# Fitting a nanobody to the helical face of an HPt domain

How does a binder cover a surface where greasy and charged side chains lie side by side? Burying a leucine is usually favorable, but burying the glutamate beside it costs hydration unless a polar partner is supplied. That is the problem on this helical face of our target, an HPt domain-containing protein from Roseivivax.

Target sequence: MIDTKRISELRAELGSECFAEVAALFMADLESALGTIDPARADAVAQFHLVKGLALNLGFRDFAQLCSRIEAKDASAEDINALNRLYSTSKDALVPYLRSGDEGA

Starting binder, a 117-residue nanobody: QVQLQESGGGLVQAGGSLRLSCAASGSISSNDLMGWYRQAPGKQRELVAVIIGTRIKYADSVKGRFTISRDNAKNTVYLQMDSLRPEDTAVYYCNAIDAYEPPSLYWGQGTQVTVSS

This is the structural model for those sequences.
Amino acid sequence: MIDTKRISELRAELGSECFAEVAALFMADLESALGTIDPARADAVAQFHLVKGLALNLGFRDFAQLCSRIEAKDASAEDINALNRLYSTSKDALVPYLRSGDEGA
Amino acid sequence: QVQLQESGGGLVQAGGSLRLSCAASGSISSNDLMGWYRQAPGKQRELVAVIIGTRIKYADSVKGRFTISRDNAKNTVYLQMDSLRPEDTAVYYCNAIDAYEPPSLYWGQGTQVTVSS
């Protein structure tokens, strides 16, 4: 689902509070980009590429892989629905890493 | 490979201004997160300001006084710091989080900002 090594690296480098703030910014941009994706537009491939890049920074590995598969074909409305579902699942998996813990800093 | 180089730090009196610059070597996209963090002695590093695409976030303590901006043609992010206070004294770090393959996190070496009363 998510790349826990990537997430742990970001958390260790930023500290847990800064990581949570940065993750929130990436999620806000990803949610905005998902909300405006239109597979019928001429720039649809660029939109999926943007969404993939944001997902990779959050460690959303399975989401990013789905973006890559969609880029390789003609995108459909069903693809957008699948991305939205996988985003929700990936976000839920991230929640434990957003807590300020006693991991130090 | 991206390297970040900060400049513009120094000593300034309270109420003064400084402009920090962070030049990135290599390709940095407007979709990458860039920003400024600071760490005062004995304190945890804190977010100051970040920019990703069109979104900007400031720490509450600097809102209205600091402005982050980005010049994509120069691969440079700036922090304009106005109305400086002694509590703004810290080492300021530039950071970039690369959104593209392979995703990477980069830090500058830091630049000291000292605000005297």

Residues are numbered sequentially along each chain, without an antibody numbering scheme. All structures and binding effects here come from computer prediction, not from experiments. Each mutant is built on the best design so far, the baseline, and compared with it. Mutations are always in the binder.

## 1. N95E

We begin with N95, at the base of the CDR3 loop, which only grazes target L14. With glutamate here, the modelled interface deteriorates. The mutant has no reliable docked position, possibly because a charge sits poorly beside that leucine. We keep N95.

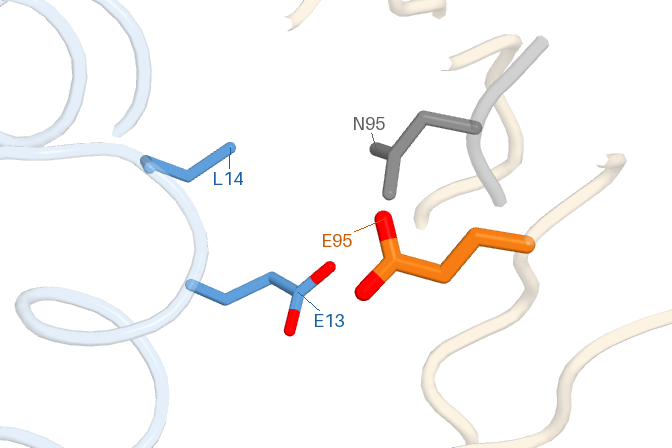
N95E near target E13 and L14, with the old side chain gray, the new one orange and target residues blue. Here and below, any dashes link polar atoms that lie close in one sampled model; the text goes by what most predictions agree on, which may be fewer bonds.

## 2. L33F and V50S

L33 in CDR1 rests against target V22 and F26, and V50 in CDR2 against target L25. The double mutant scores below the baseline and is dropped. Its placement is uncertain. Phenylalanine may crowd the patch, or serine may leave it poorly covered; we cannot separate the two.

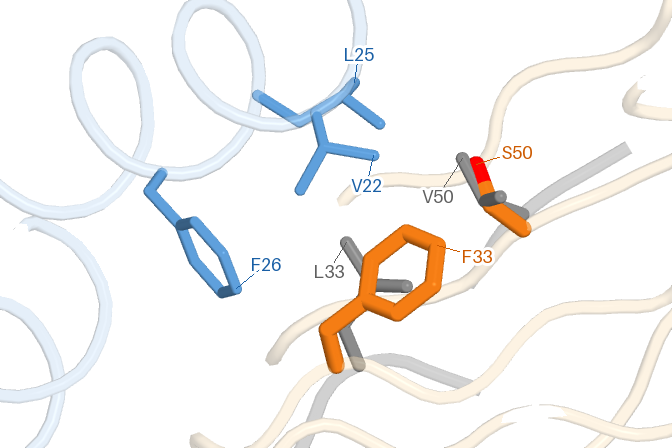
L33F and V50S with target V22, L25 and F26.

## 3. Y100S

Y100 in CDR3 has no consistent contact with the target. Swapping it for serine leaves predicted affinity about level. Serine finds no partner either, while binder Y37 loses target L14 and binder K57 loses target E21. The ring seems to contribute little in this pose, and the baseline stands.

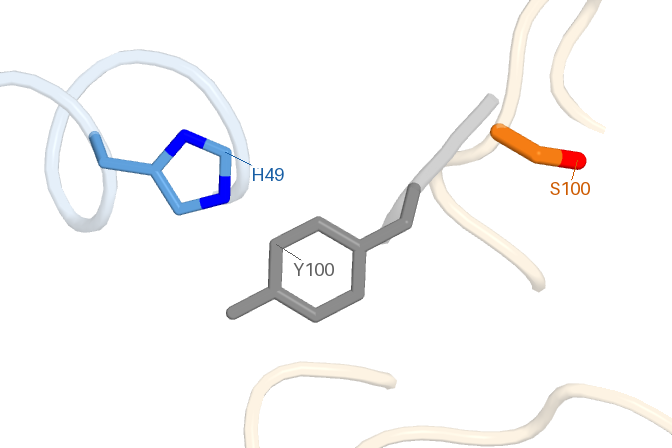
Y100S near target H49.

## 4. L105Q

L105 in CDR3 lies against target L10, E13 and L14. Predicted affinity is lower with glutamine, so leucine stays. No convincing complex emerges, perhaps because a long polar side chain is a poor neighbor for two leucines.

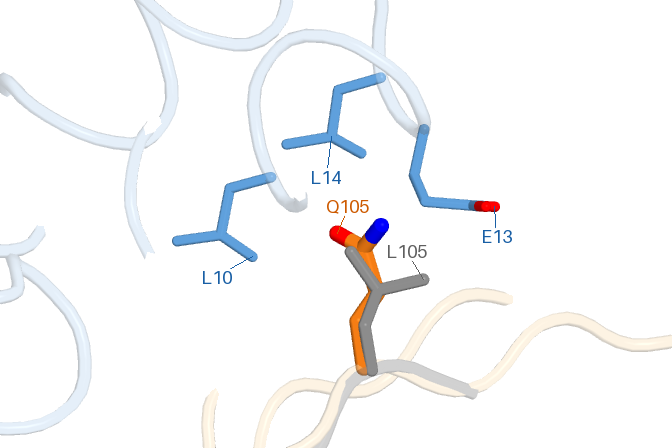
L105Q, laid onto the earlier design's pose, with target L10, E13 and L14.

## 5. S104G and L105T

Now L105 and its contacts with target L10, E13 and L14 are changed together with S104, which skims target R6. The pair scores on a par with the baseline and is not retained. G104 still skims R6, T105 touches and hydrogen-bonds to E13, and binder P103 loses its backbone hydrogen bond to R6. Threonine's new bond may offset the lost leucine contacts.

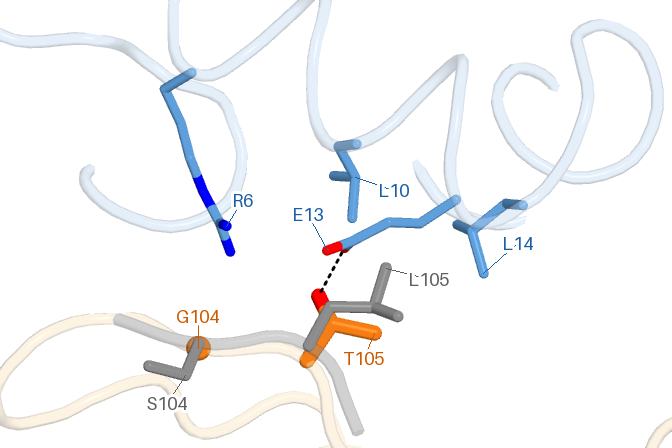
L105T and S104G with target R6, L10, E13 and L14.

## 6. S104P

Here S104, with its light touch on target R6, becomes proline. The modelled interface is essentially unchanged. Proline makes no lasting contact, suggesting that this side chain matters little, and we stay with serine.

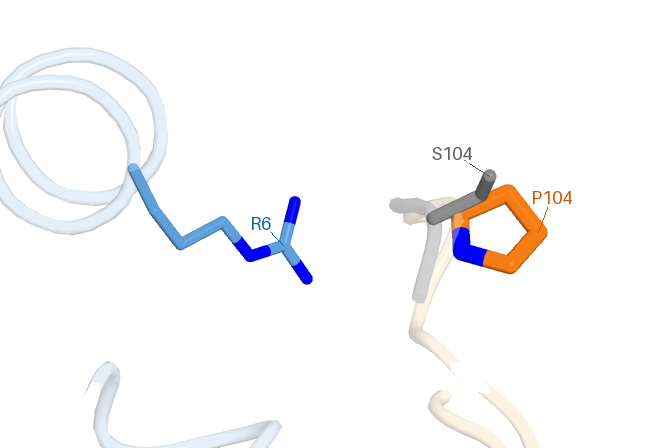
S104P beside target R6.

## 7. A99V

A99 in CDR3 sits against target G53. With valine, the modelled interface improves. V99 keeps G53 and also reaches target L54, although binder P103 loses its backbone bond to target R6. A glycine leaves a hollow on a helix surface, and the larger side chain probably fills it better. This mutant becomes the baseline.

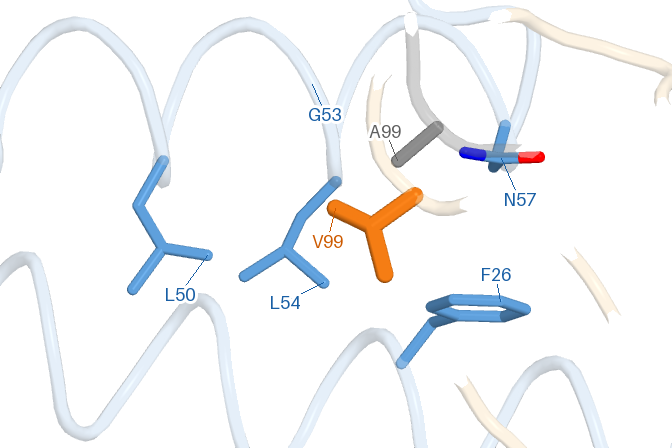
A99V with target F26, L50, G53, L54 and N57.

## 8. V99S

Next, V99, which covers target G53 and L54, becomes serine. The mutant scores below the baseline. S99 reaches only G53, and the loss is not made good by binder E101 meeting target L56 or by P103 regaining its bond to target R6. Nonpolar bulk that reaches L54 appears to count, so valine remains.

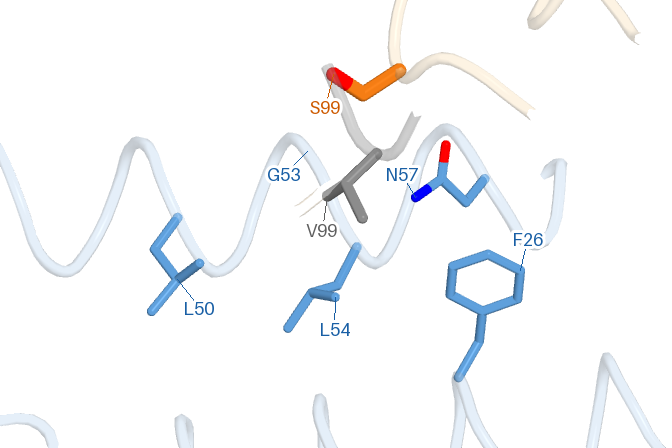
V99S with target F26, L50, G53, L54 and N57.

## 9. Y100N

In the current baseline, Y100 leans on target H49 and L50. Asparagine gives a lower predicted affinity and is set aside. The binder has no well-defined pose. Serine was tolerated when the ring had no steady partner, so the ring may matter only now that it is engaged.

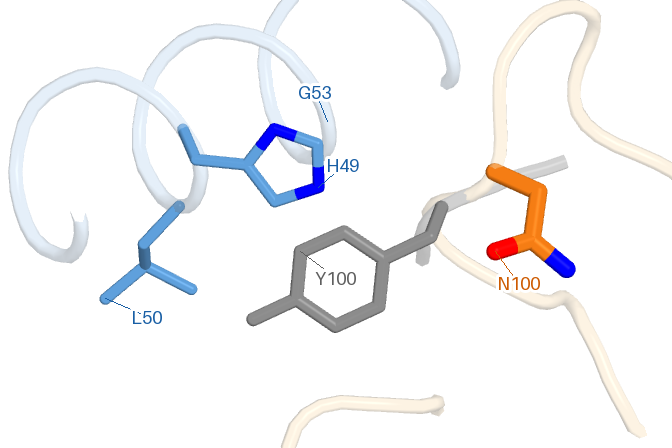
Y100N with target H49, L50 and G53.

## 10. R55Y

R55 in CDR2 lies along target L25 and A28 and forms a salt bridge with target D29. With tyrosine, the modelled interface deteriorates sharply. No trustworthy pose remains. The salt bridge is no longer possible, but the problem may instead be a rigid ring where a flexible chain used to fit. R55 stays.

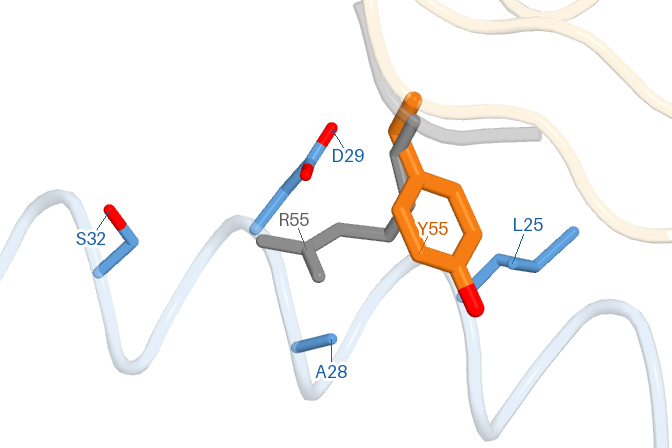
R55Y, laid onto the earlier design's pose, with target L25, A28, D29 and S32.

## 11. L105R

We return to L105, against target L10, E13 and L14, and try arginine. Predicted affinity is far lower, and the mutant is discarded. Arginine could in principle pair with E13, yet the binder finds no dependable position. As with glutamine, a long polar chain seems ill suited here, though compact threonine was tolerated.

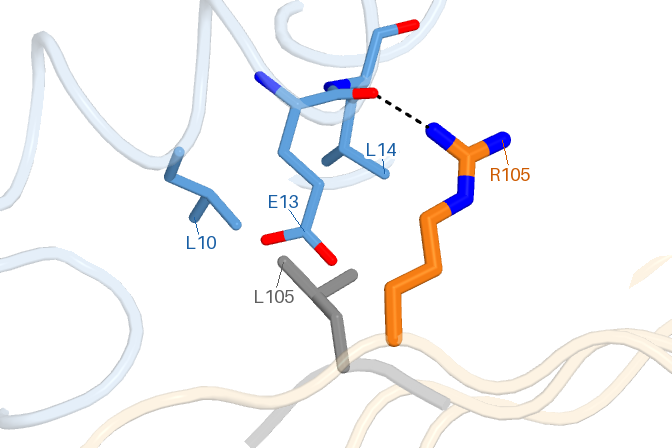
L105R with target L10, E13 and L14.

## 12. R55Q and P103G

R55 touches target L25 and A28 and pairs with D29, while P103 in CDR3 rests on target R6 and L10. This double mutant scores above the baseline and replaces it. Q55 lies along L25, A28 and D29 without a salt bridge, and G103 only brushes target R6 and N57. Glycine may relax the loop, but neither mutation can be credited alone. The salt bridge is evidently dispensable in this combination.

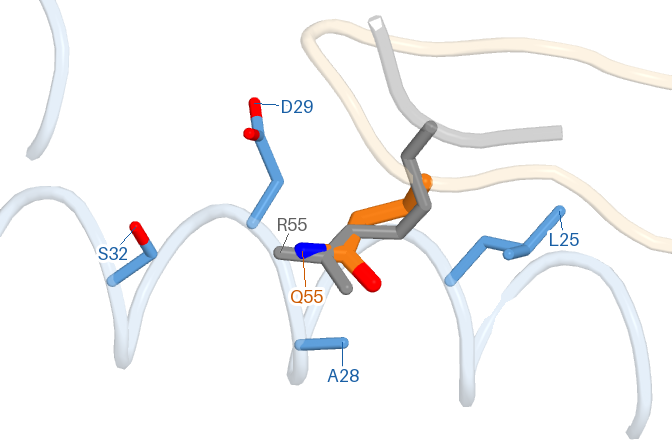
R55Q with target L25, A28, D29 and S32.

## 13. D98T

D98 in CDR3 makes only glancing contact with target N57. Threonine gives a much higher predicted affinity, and we carry it forward. The backbone of T98 hydrogen-bonds to N57, while that of V99 stops doing so. This exchange hardly explains so large a gain. Removing a charge or changing the loop's preferred shape may be responsible.

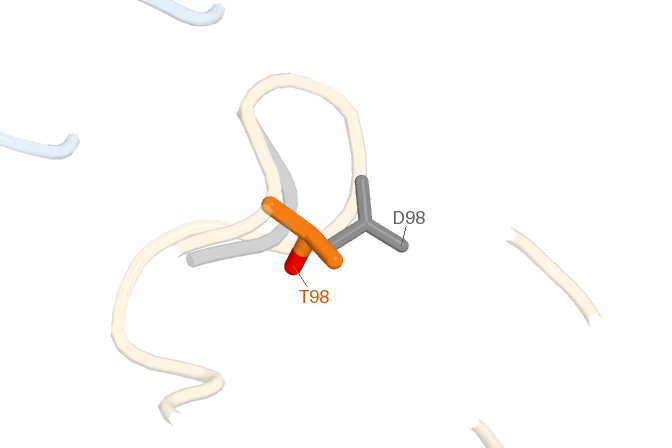
D98T, with no target residue close enough to be drawn.

## 14. I51V and G103S

I51 in CDR2 grazes target L25, and G103 brushes target R6 and N57. Changing both leaves the modelled interface about as good as before. V51 has no regular contact. S103 rests on R6, bonds to it through the backbone and also hydrogen-bonds to N57, while binder P102 loses target L56. The extra bonds bring no net gain, perhaps because they merely replace bonds to water. Neither mutation is kept.

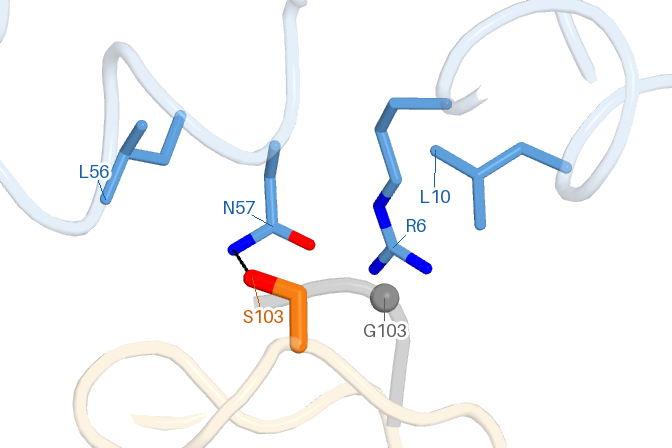
G103S with target R6, L10, L56 and N57.

## 15. G103L

G103, still only brushing target R6 and N57, now becomes leucine. The modelled interface improves, giving a new baseline. L103 nestles against target R6 and L56, probably covering nonpolar surface that glycine leaves open.

Other contacts shift too. Binder Q55 meets target L25, I97 meets L10, and E101 forms a salt bridge with K52. Binder L47 and K57 leave target E21, and P102 leaves L56, so the benefit may not be purely local.

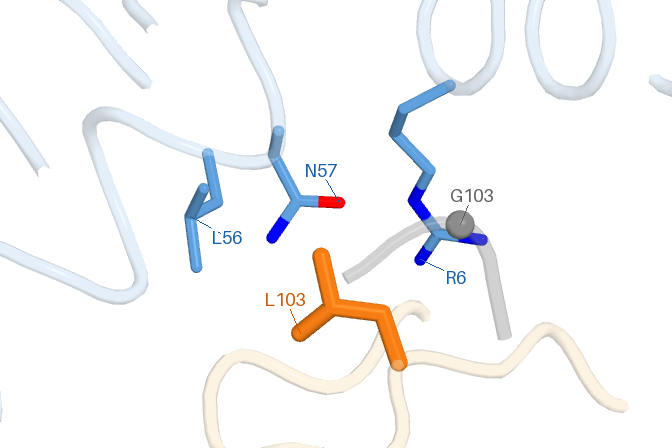
G103L, with the old binder laid onto the new pose, beside target R6, L56 and N57.

## 16. I97L

I97 in CDR3 spans target L10 and F26. Its isomer, leucine, scores far below the baseline. L97 keeps F26 but trades L10 for N57. Binder V99 gains target F26 and L105 gains L14, but Y37 loses L14, Q55 loses L25, and S104 loses its backbone bond to R6. Moving one branch point appears to disturb the fit across the site, and we keep isoleucine.

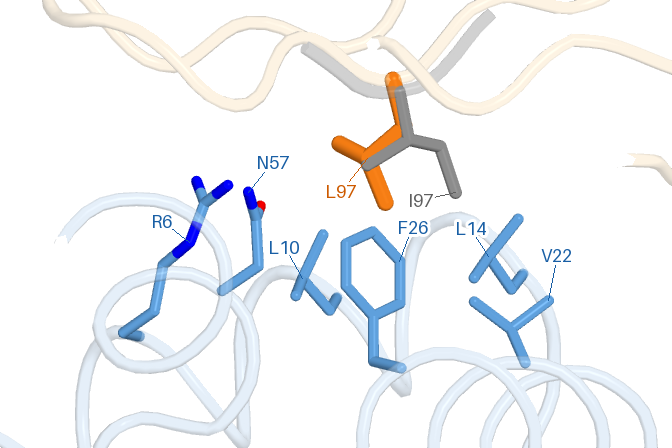
I97L with target R6, L10, L14, V22, F26 and N57.

## 17. I52R and Y100V

I52 in CDR2 covers target L25, F26 and D29, and Y100 leans on target H49 and L50. Predicted affinity is lower for this pair, which we leave behind. R52 forms a salt bridge with D29 but gives up L25 and F26, and V100 has no stable contact.

Binder L33 gains target V22, and L47 and K57 regain E21, while V50 loses L25 and Q55 loses L25 and A28. Lost nonpolar contact probably outweighs the new charge pair, though either mutation could be responsible.

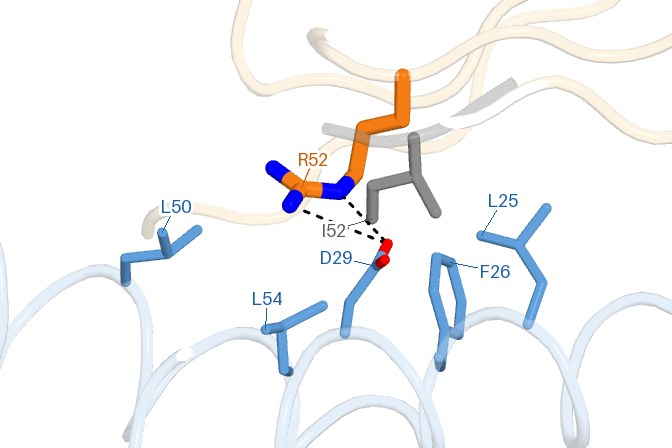
I52R with target L25, F26, D29, L50 and L54.

## 18. L105I

In this baseline, L105 contacts only target E13. With isoleucine, predicted affinity holds roughly steady. I105 reaches target E9, L10 and E13, so a wider footprint need not mean a better one. Both branched nonpolar residues seem to fit, and leucine is retained.

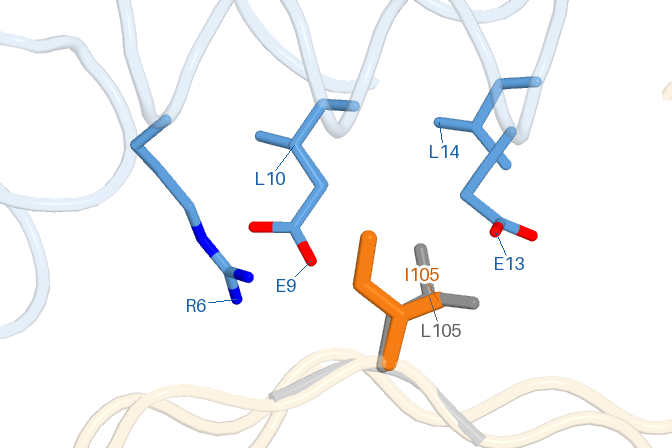
L105I with target R6, E9, L10, E13 and L14.

## 19. T54I

T54 in CDR2 just reaches target D29. The isoleucine mutant scores about even with the baseline and is not adopted. I54 skims target D29 and S32, probably too far out on the polar rim to bury much surface.

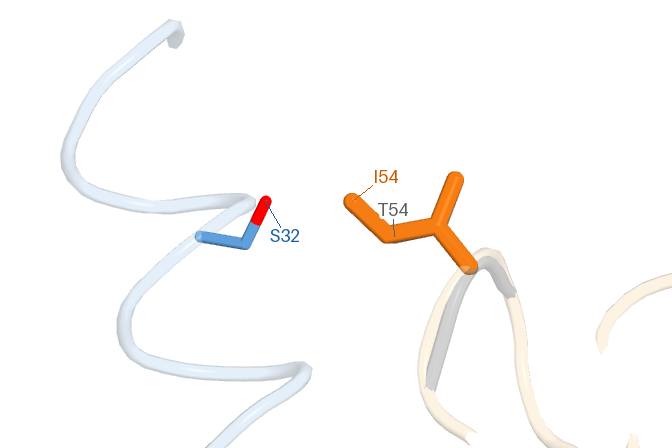
T54I near target S32.

## What this target wants

The best design is mutant 15, which carries R55Q, D98T, A99V and G103L, the last at a position that began as proline. It scores far above the starting nanobody, and its interface is predicted with confidence.

Final sequence: QVQLQESGGGLVQAGGSLRLSCAASGSISSNDLMGWYRQAPGKQRELVAVIIGTQIKYADSVKGRFTISRDNAKNTVYLQMDSLRPEDTAVYYCNAITVYEPLSLYWGQGTQVTVSS

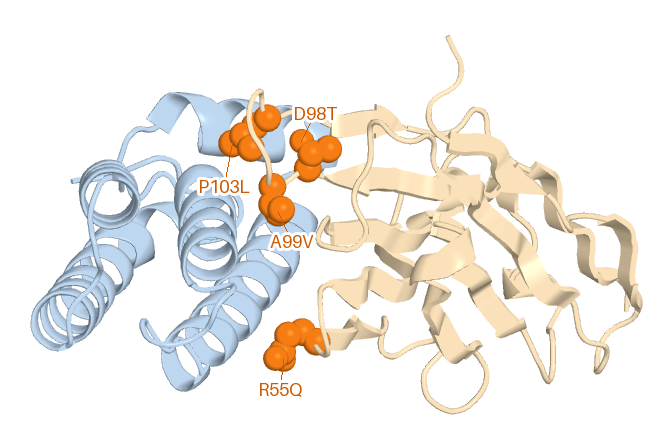
The final complex, with the target pale blue, the binder pale orange and side chains that differ from the start as orange spheres.

The predictions favor a closely fitted nonpolar center. Binder L33, V50 and I52 cover the patch formed by target L25 and F26, while framework Y37 and W107 cover target L14. In CDR3, the preferred residues are isoleucine at 97 for target L10 and F26, valine at 99 for G53 and L54, and leucine at 103 for R6 and L56. Tyrosine at 100 is favored once it lies against target H49 and L50.

Around that center, the modelled complex has polar partners: binder E101 for target K52, W107 for E13, and the backbones of T98 and S104 for N57 and R6. Threonine is strongly preferred to aspartate at 98, and flexible, neutral glutamine serves at 55. Positions 54 and 104 tolerate the changes tried.

The predictions argue against glutamate at 95, tyrosine at 55, serine at 99, long polar chains at 105, and even the seemingly mild switch to leucine at 97. On this face, they favor preserving the shape of the nonpolar fit over trading it for another salt bridge.